The starting design was an 80-residue minibinder that rested an N-terminal loop and two helices against its target, a bacterial DUF3768 domain-containing protein. All structures here were modeled, and every statement about binding is a prediction from those models, not a measurement.

Target sequence, possibly one domain of the protein: MIDDVERRATIARLNDHLRCTGEDGWILLSAGVAGLPIATKDAVISAIRHFADFNDDNDPHGEHDCALLTVGNIQIIWKIDYYPRDRSAEDADPADPSTIKRVMTIMLGEEY

Starting binder: DWKYLGHLNMDDEQFDEMEEFFAGNDEDAYEILKELREVLKKGDPNRREIIKSLIERLKDNKDEYAPLMKHILEGILAEL

Backbone model:
């Protein structure tokens, strides 16, 4: 029932909410990111929270679900994936948070 | 700020949520998660080797949710 534009805007809003606030989903650090010095790890987290450079080249569907950025000399990628809460229901819909778990993974660019 | 998963100091609420999710979706990963919880709760001196073995057990799990458990275990191992 939601058209594609409205659906993508809803998905982007839900993804932004997790990325900016850490709420309503899970956040995981890759081994490489988890092992960074604490000050560097804090800088990475802050850069992801404040990321705003979505455009047609890096986010062609407007869903705000992944991006590449550089923090100091470190290339970082973050990505939000959607895991069905009940696979047997066959109702998984990223625009409906009752159907999926949002999981953001933060990785070094070299780990991707 | 954020609370994230895959670190040494995950609290009981985080473990309860993960266990509930995996129990409905990947029983093998759920059993691995229960072992992890006990190992960390005990402060087992062999926890690094135990976590490596849990990662090894996960390699044969082809469920689409297995990579999620792998990230959790690898994140913890990286802090040890």
């Amino acid at each position: 029932m939601i058209d594609d534009v409205e659906r993508r805007a809803t998905i982007a809003r839900l993804n932004d909410h997790l990325r900016c606030t850490g709420e309503d989903g899970w956040i995981l650090l890759s081994a490489g990111v988890a092992g960074l010095p604490i000050a560097t790890k804090d800088a990475v987290i802050s850069a992801i929270r404040h990321f705003a450079d979505f455009n047609d080249d890096n986010d062609p569907h407007g869903e705000h679900d992944c991006a590449l950025l550089t923090v100091g000399n470190i290339q970082i990628i973050w990505k939000i994936d959607y895991y069905p809460r009940d696979r047997s229901a066959e109702d998984a819909d990223p625009a409906d948070p009752s159907t999926i778990k949002r999981v953001m993974t933060i990785m070094l660019g070299e780990e991707y | 700020d954020w609370k994230y998963l895959g670190h040494l100091n995950m609290d009981d609420e985080q473990f309860d949520e993960m266990e509930e999710f995996f129990a409905g979706n990947d029983e093998d990963a759920y059993e691995i998660l229960k072992e992890l919880r006990e190992v960390l709760k005990k402060g087992d001196p062999n926890r690094r080797e135990i976590i490596k073995s849990l990662i090894e057990r996960l390699k044969d799990n082809k469920d689409e949710y297995a990579p999620l458990m792998k990230h959790i275990l690898e994140g913890i191992l990286a802090e040890l």

In the binder's loop, Asp1 formed a salt bridge with target Arg49, Trp2 lay among target residues including Ile27, Ile45 and Met104, and Tyr4 and Leu5 ran along the target strand from Trp26 to Leu29. Helix 1 gathered Glu17, Met18 and Phe21 around target Trp26. Helix 4 laid Tyr65, Leu68, His71 and Ile72 across a target surface that included Leu28 and Tyr83. This design was the first reference, meaning the best design so far, on which each candidate was built and against which it was judged.

## Candidate 1: Y4E and M18L

With Y4E in the binder's loop and M18L in helix 1, predicted binding was essentially unchanged. Glu4 lay against target Ile27 and Leu29 as the tyrosine had, and Leu18 took over the methionine's contact with target Trp26. Neither contact appeared to require the original side chain. The starting design remained the reference.

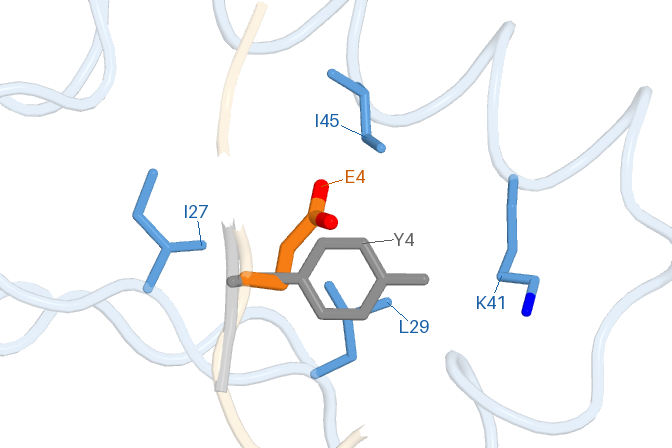
Y4E beside target Ile27, Leu29, Lys41 and Ile45, with the old side chain in gray, the new one in orange and target residues in blue. Only one of the repeated predictions is pictured each time, with dashes for its possible hydrogen bonds; some don't hold up in repeat predictions, and the text doesn't count them.

## Candidate 2: L5V, E17M and E64Y

Combining L5V, E17M and E64Y left predicted binding about the same. Val5 preserved the backbone hydrogen bond to target Ile27. Met17 still touched target Trp26, but lost the glutamate's hydrogen bond to it and the salt bridge to target Lys101. In the loop before helix 4, Tyr64 settled against target Tyr83, Pro84 and Arg87, which Glu64 had only grazed. Gains may have offset losses, and none of the three was kept.

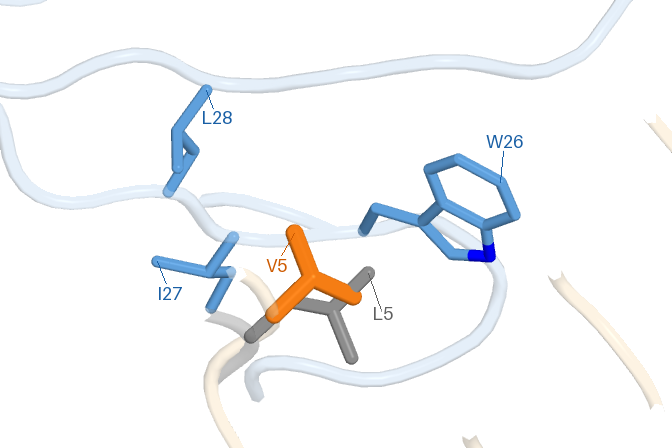
L5V with target Trp26, Ile27 and Leu28.

## Candidate 3: D1T and E17Y

The pair D1T and E17Y was predicted to destabilize the complex. Removing both carboxylates cost the salt bridges to target Arg49 and Lys101, and Tyr17 scarcely met target Trp26. A new salt bridge between binder Glu79 and target Lys41 apparently did not compensate. This candidate alone could not assign the loss to either substitution, and both were dropped.

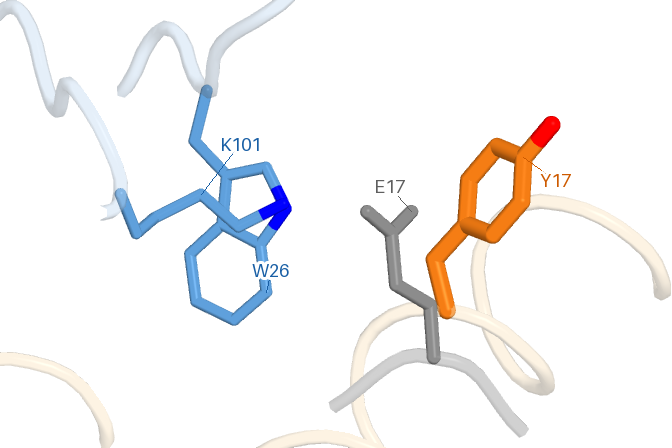
E17Y with target Trp26 and Lys101.

## Candidate 4: E17Y

On its own, E17Y reduced predicted binding and was again discarded. The hydrogen bond to target Trp26 and the salt bridge to Lys101 disappeared, so this substitution could account for the previous result without D1T. Methionine had at least stayed against Trp26, whereas the bulkier, more rigid tyrosine seemed unable to replace the polar contacts with useful packing.

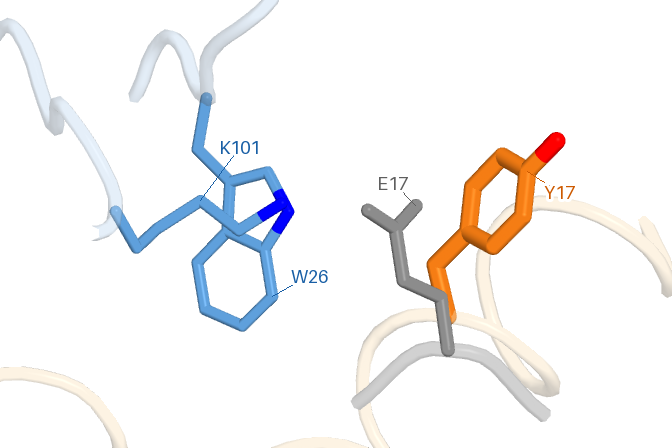
E17Y as a single substitution, beside target Trp26 and Lys101.

## Candidate 5: L68F and A78Y

Two helix 4 substitutions, L68F and A78Y, made no appreciable difference to predicted binding. Phe68 met the same target residues as the leucine: Trp26, Leu28, Tyr83 and Val103. Tyr78 only skimmed target Ala34 and Gly35, where alanine had sat against Ala34. The larger side chains found no substantial new partners, and the reference stood.

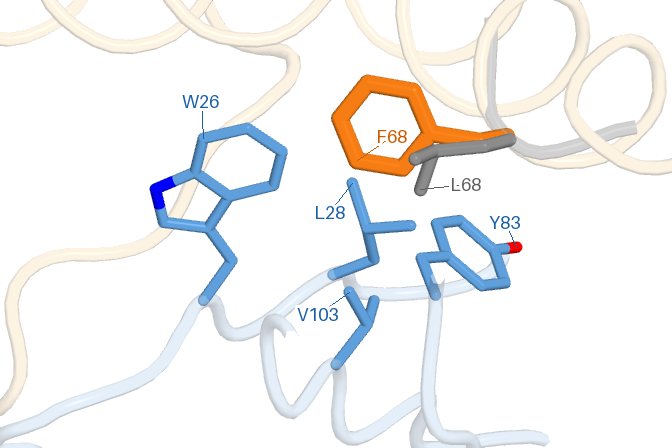
L68F among target Trp26, Leu28, Tyr83 and Val103.

## Candidate 6: Y4I and L5V

Predicted binding held roughly steady with Y4I and L5V. Ile4 still covered target Ile27 and Leu29, while Val5 retained the contacts with target Trp26 and Leu28 and the backbone hydrogen bond to Ile27. Beta-branched residues suit an extended backbone, which may explain their easy fit alongside a strand. Neither was carried forward.

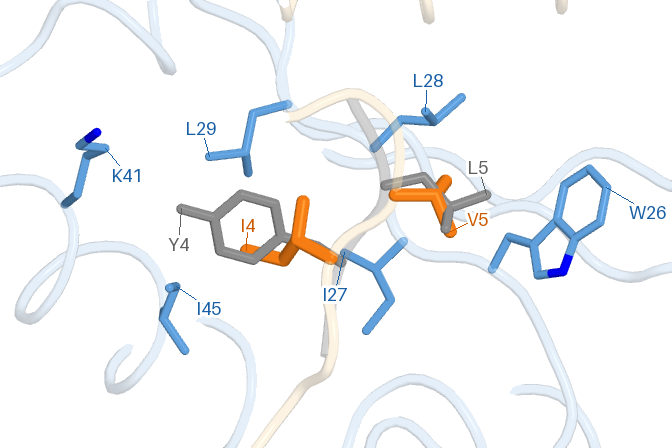
Y4I and L5V along target Trp26 to Leu29, with Lys41 and Ile45.

## Candidate 7: L5A and F21A

Together, L5A and F21A were predicted to destabilize the complex. Ala5 kept its backbone hydrogen bond but no longer reached target Trp26. Ala21 still touched Trp26 but lost the phenylalanine's contact with target Lys101. Thinner hydrophobic cover in this region was a plausible cause, although the two truncations were not tested separately. Both were set aside.

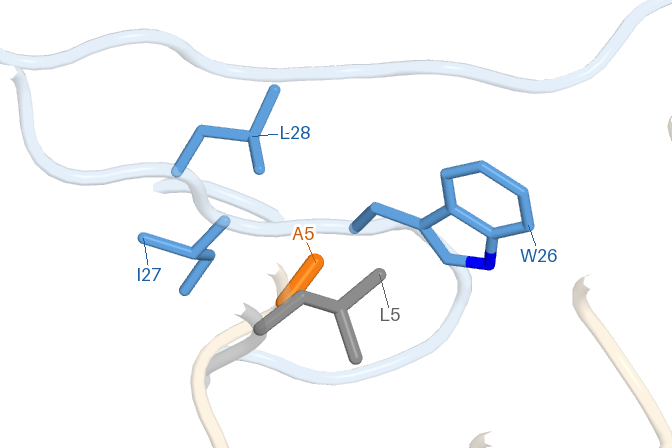
L5A with target Trp26, Ile27 and Leu28.

## Candidate 8: E17D

On its own, E17D improved predicted binding and gave a new reference. Shorter by one methylene, Asp17 gave up packing against target Trp26 but kept both the hydrogen bond to it and the salt bridge to target Lys101. The contacts did not readily explain the gain. One possibility was that a shorter, less flexible side chain placed the carboxylate better between its two partners.

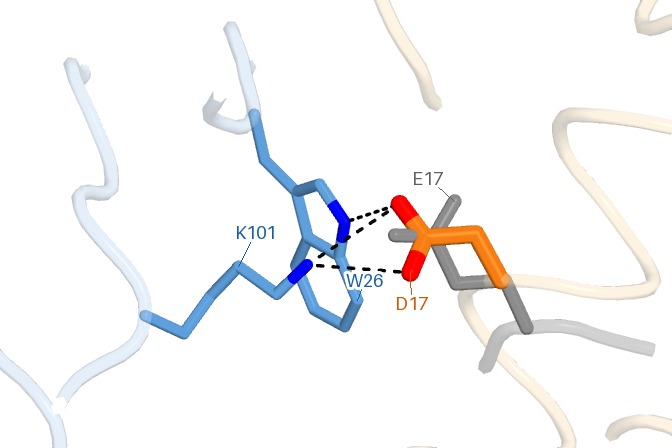
E17D with target Trp26 and Lys101.

## Candidate 9: W2Y and E74Q

Adding W2Y and E74Q was predicted to stabilize the complex, and both joined the reference. Like the tryptophan, Tyr2 hydrogen-bonded to the backbone of target Arg19 and lay against Thr21, Gly22, Ile27, Ile45 and Arg49, but it no longer reached Ile48, Met104 or Ile106. Binder residue 74, in helix 4, only brushed target Ala31 before and after. The smaller ring may have fitted more comfortably, or removing a charge may have helped; the contacts did not settle it.

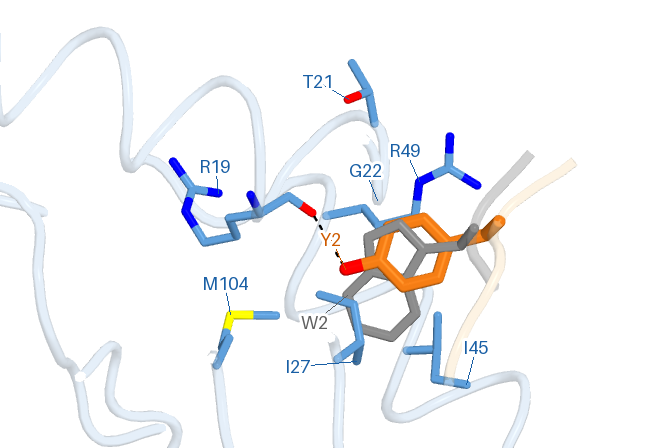
W2Y among target Arg19, Thr21, Gly22, Ile27, Ile45, Arg49 and Met104.

## Candidate 10: F21Y

With F21Y, predicted binding was reduced. Phe21 had contacted target Trp26, Tyr83 and Lys101. The tyrosine gained a hydrogen bond to the backbone of target Pro84 but lost Tyr83. Accommodating and desolvating the hydroxyl may have cost more than the new bond returned, so phenylalanine stayed.

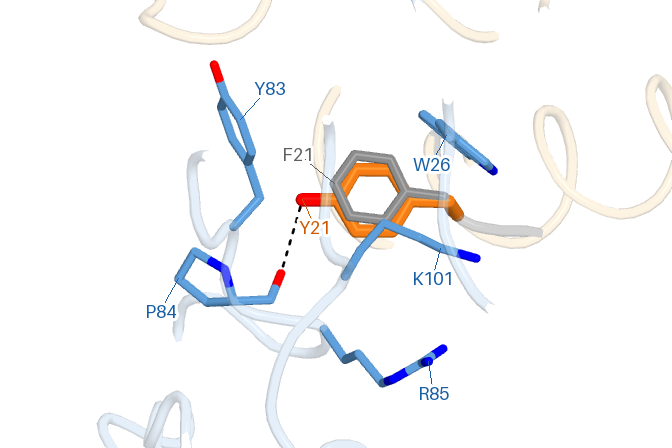
F21Y with target Trp26, Tyr83, Pro84, Arg85 and Lys101.

## Candidate 11: F21N and L68Q

Introducing two amides, F21N and L68Q, reduced predicted binding. Asn21 touched target Trp26 but lost Tyr83 and Lys101, and nearby binder Asn25 lost its hydrogen bond to the backbone of target Arg85. Gln68 kept the leucine's contacts with target Leu28 and Tyr83. Polar groups probably suited this largely hydrophobic patch poorly, though their separate effects were unknown. Neither was retained.

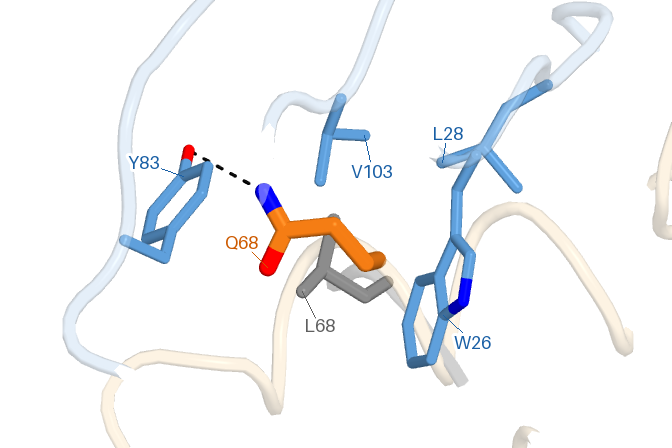
L68Q with target Trp26, Leu28, Tyr83 and Val103.

## Candidate 12: D26N, H71R and G75A

Predicted binding was improved by D26N, H71R and G75A together, and all three entered the reference. His71 had rested on target Leu28; the longer Arg71 kept that contact while also packing against and hydrogen-bonding to target Thr105. Ala75 only grazed target Leu29 and Ala34, though replacing glycine may have steadied helix 4, where binder Ala78 now met target Ala31. Binder loop residue 26 had no lasting target contact in either form. Arg71 was the most visible explanation, but no candidate isolated it.

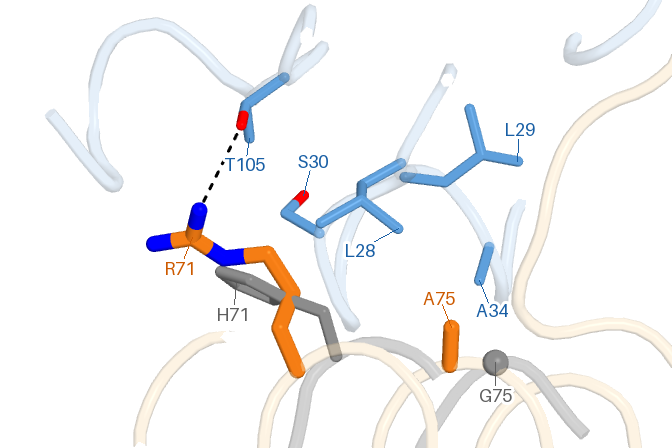
H71R and G75A with target Leu28, Leu29, Ser30, Ala34 and Thr105.

## Candidate 13: E64S and L68F

The combination of E64S and L68F was predicted to destabilize the complex and was not adopted. Binder residue 64 stayed at the margin of the interface. Leu68 leaned on target Tyr83 in this reference, and Phe68 exchanged that contact for Trp26, Leu28 and Val103. Having more partners did not explain the loss. Since L68F had been tolerated in candidate 5, the cause could have been Ser64 or the ring's altered surroundings.

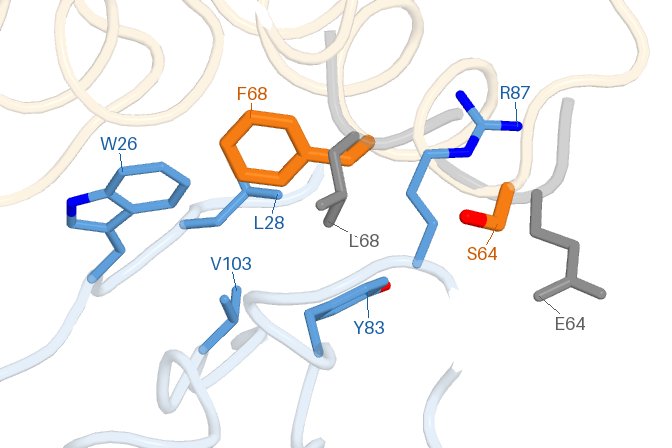
L68F and E64S with target Trp26, Leu28, Tyr83, Arg87 and Val103.

## Candidate 14: D1S and Y4I

D1S and Y4I left predicted binding effectively unchanged. Ser1 lost the salt bridge to target Arg49, while Ile4 reproduced the tyrosine's contacts with target Ile27, Leu29 and Ile45. The result suggested that the terminal salt bridge contributed little, as is common for ion pairs at flexible chain ends. The reference kept Asp1 and Tyr4.

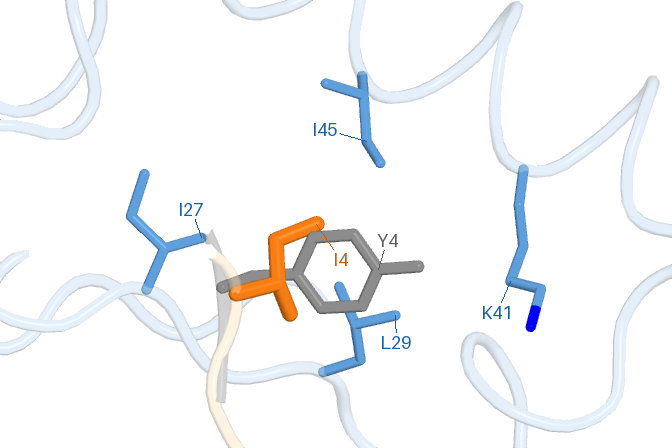
Y4I with target Ile27, Leu29, Lys41 and Ile45.

## Candidate 15: Y65I and L68I

After Y65I and L68I in helix 4, predicted binding was much as before. Ile65 stayed against target Tyr83 but gave up the contact with Arg87 and the hydrogen bond to the Pro84 backbone. Ile68 touched target Trp26 as well as Tyr83. Either the tyrosine's extra contacts mattered little or new packing made up for them. Neither substitution was kept.

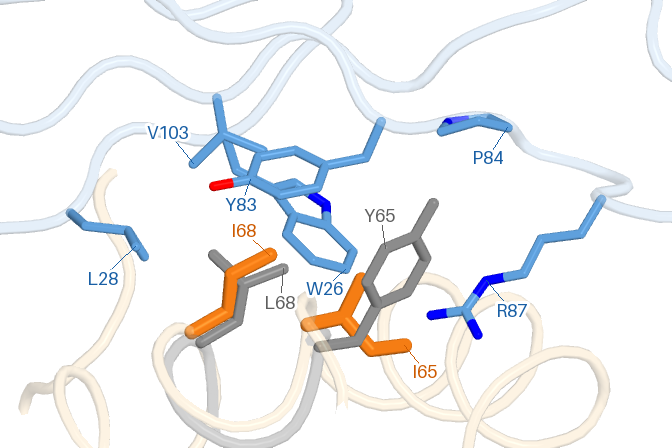
Y65I and L68I with target Trp26, Leu28, Tyr83, Pro84, Arg87 and Val103.

## Candidate 16: L5V

Tested alone, L5V was about neutral for predicted binding. Val5 held the backbone hydrogen bond to target Ile27 and the contact with Leu28, but fell short of Trp26. Elsewhere, binder Arg71 gained a hydrogen bond to target Tyr83 and stopped packing against Thr105. Valine seemed an adequate replacement with no advantage, and Leu5 remained.

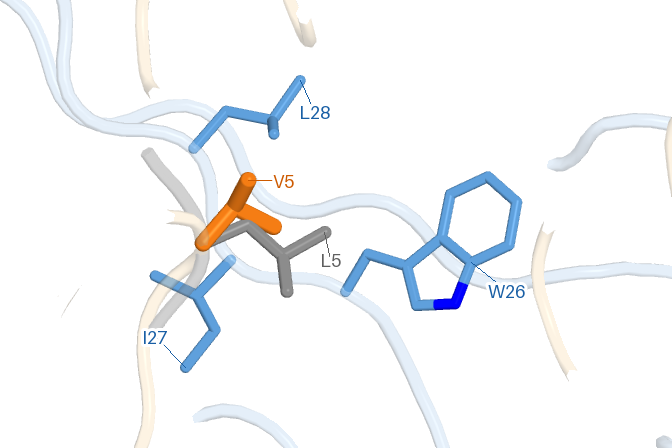
L5V as a single substitution, beside target Trp26, Ile27 and Leu28.

## Candidate 17: L5V and Q74E

Pairing L5V with the reversion Q74E left predicted binding about unchanged, and the reference stood. Val5 behaved as it had alone, and Glu74 lost the glutamine's faint contact with target Ala31. Because restoring the charge had no evident cost, W2Y became the likelier source of the gain in candidate 9, although this was indirect evidence from a different background.

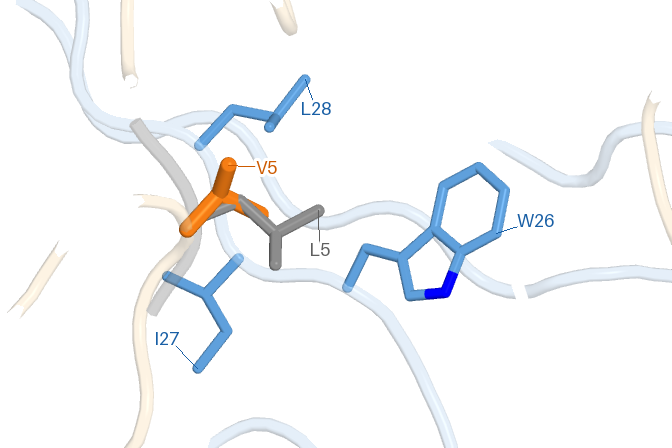
L5V next to target Trp26, Ile27 and Leu28.

## The resulting design

The best design overall was candidate 12, which carried W2Y, E17D, D26N, H71R, E74Q and G75A. Its predicted binding was greatly improved over the starting design, and its interface was modeled with confidence.

Final binder: DYKYLGHLNMDDEQFDDMEEFFAGNNEDAYEILKELREVLKKGDPNRREIIKSLIERLKDNKDEYAPLMKRILQAILAEL

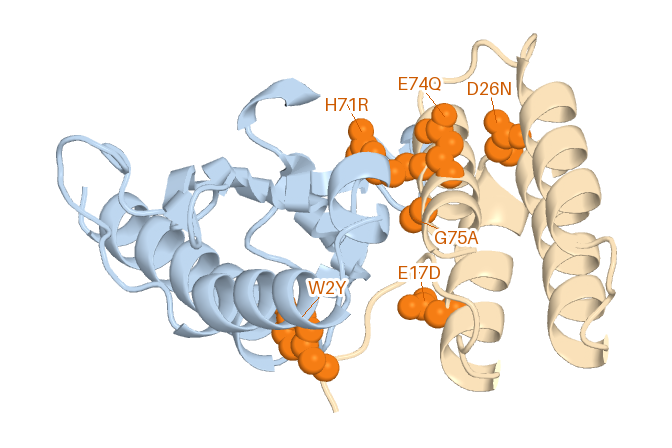
The whole final complex, with the target in pale blue, the binder in pale orange and side chains that differ from the start as orange spheres.

## What the predictions favored

The predictions favored a close fit around target Trp26, Tyr83 and Lys101. At binder position 17, aspartate did best, linking Trp26 and Lys101 through a short acidic side chain. At position 21, phenylalanine was preferred, with Met18 and Phe22 adding hydrophobic cover on target Trp26.

In the binder's loop, the favored arrangement had tyrosine at position 2, hydrogen-bonded to the backbone of target Arg19, and leucine or valine at position 5, paired through its backbone with target Ile27. Positions 1 and 4 were more permissive. Along helix 4, the best design combined Leu68 against target Tyr83, Ile72 against Leu28 and Arg71 reaching Thr105. Arg71 was supported only as a set with binder Ala75 and Asn26, and isoleucines at 65 and 68 were tolerated together.

The predictions argued most directly against tyrosine at 17 or 21. On the weaker evidence of paired substitutions, they also disfavored alanines at 5 and 21, amides at 21 and 68, and Phe68 with Ser64. Extra bulk or an extra hydrogen bond was no reliable route to better predicted binding when it displaced existing contacts.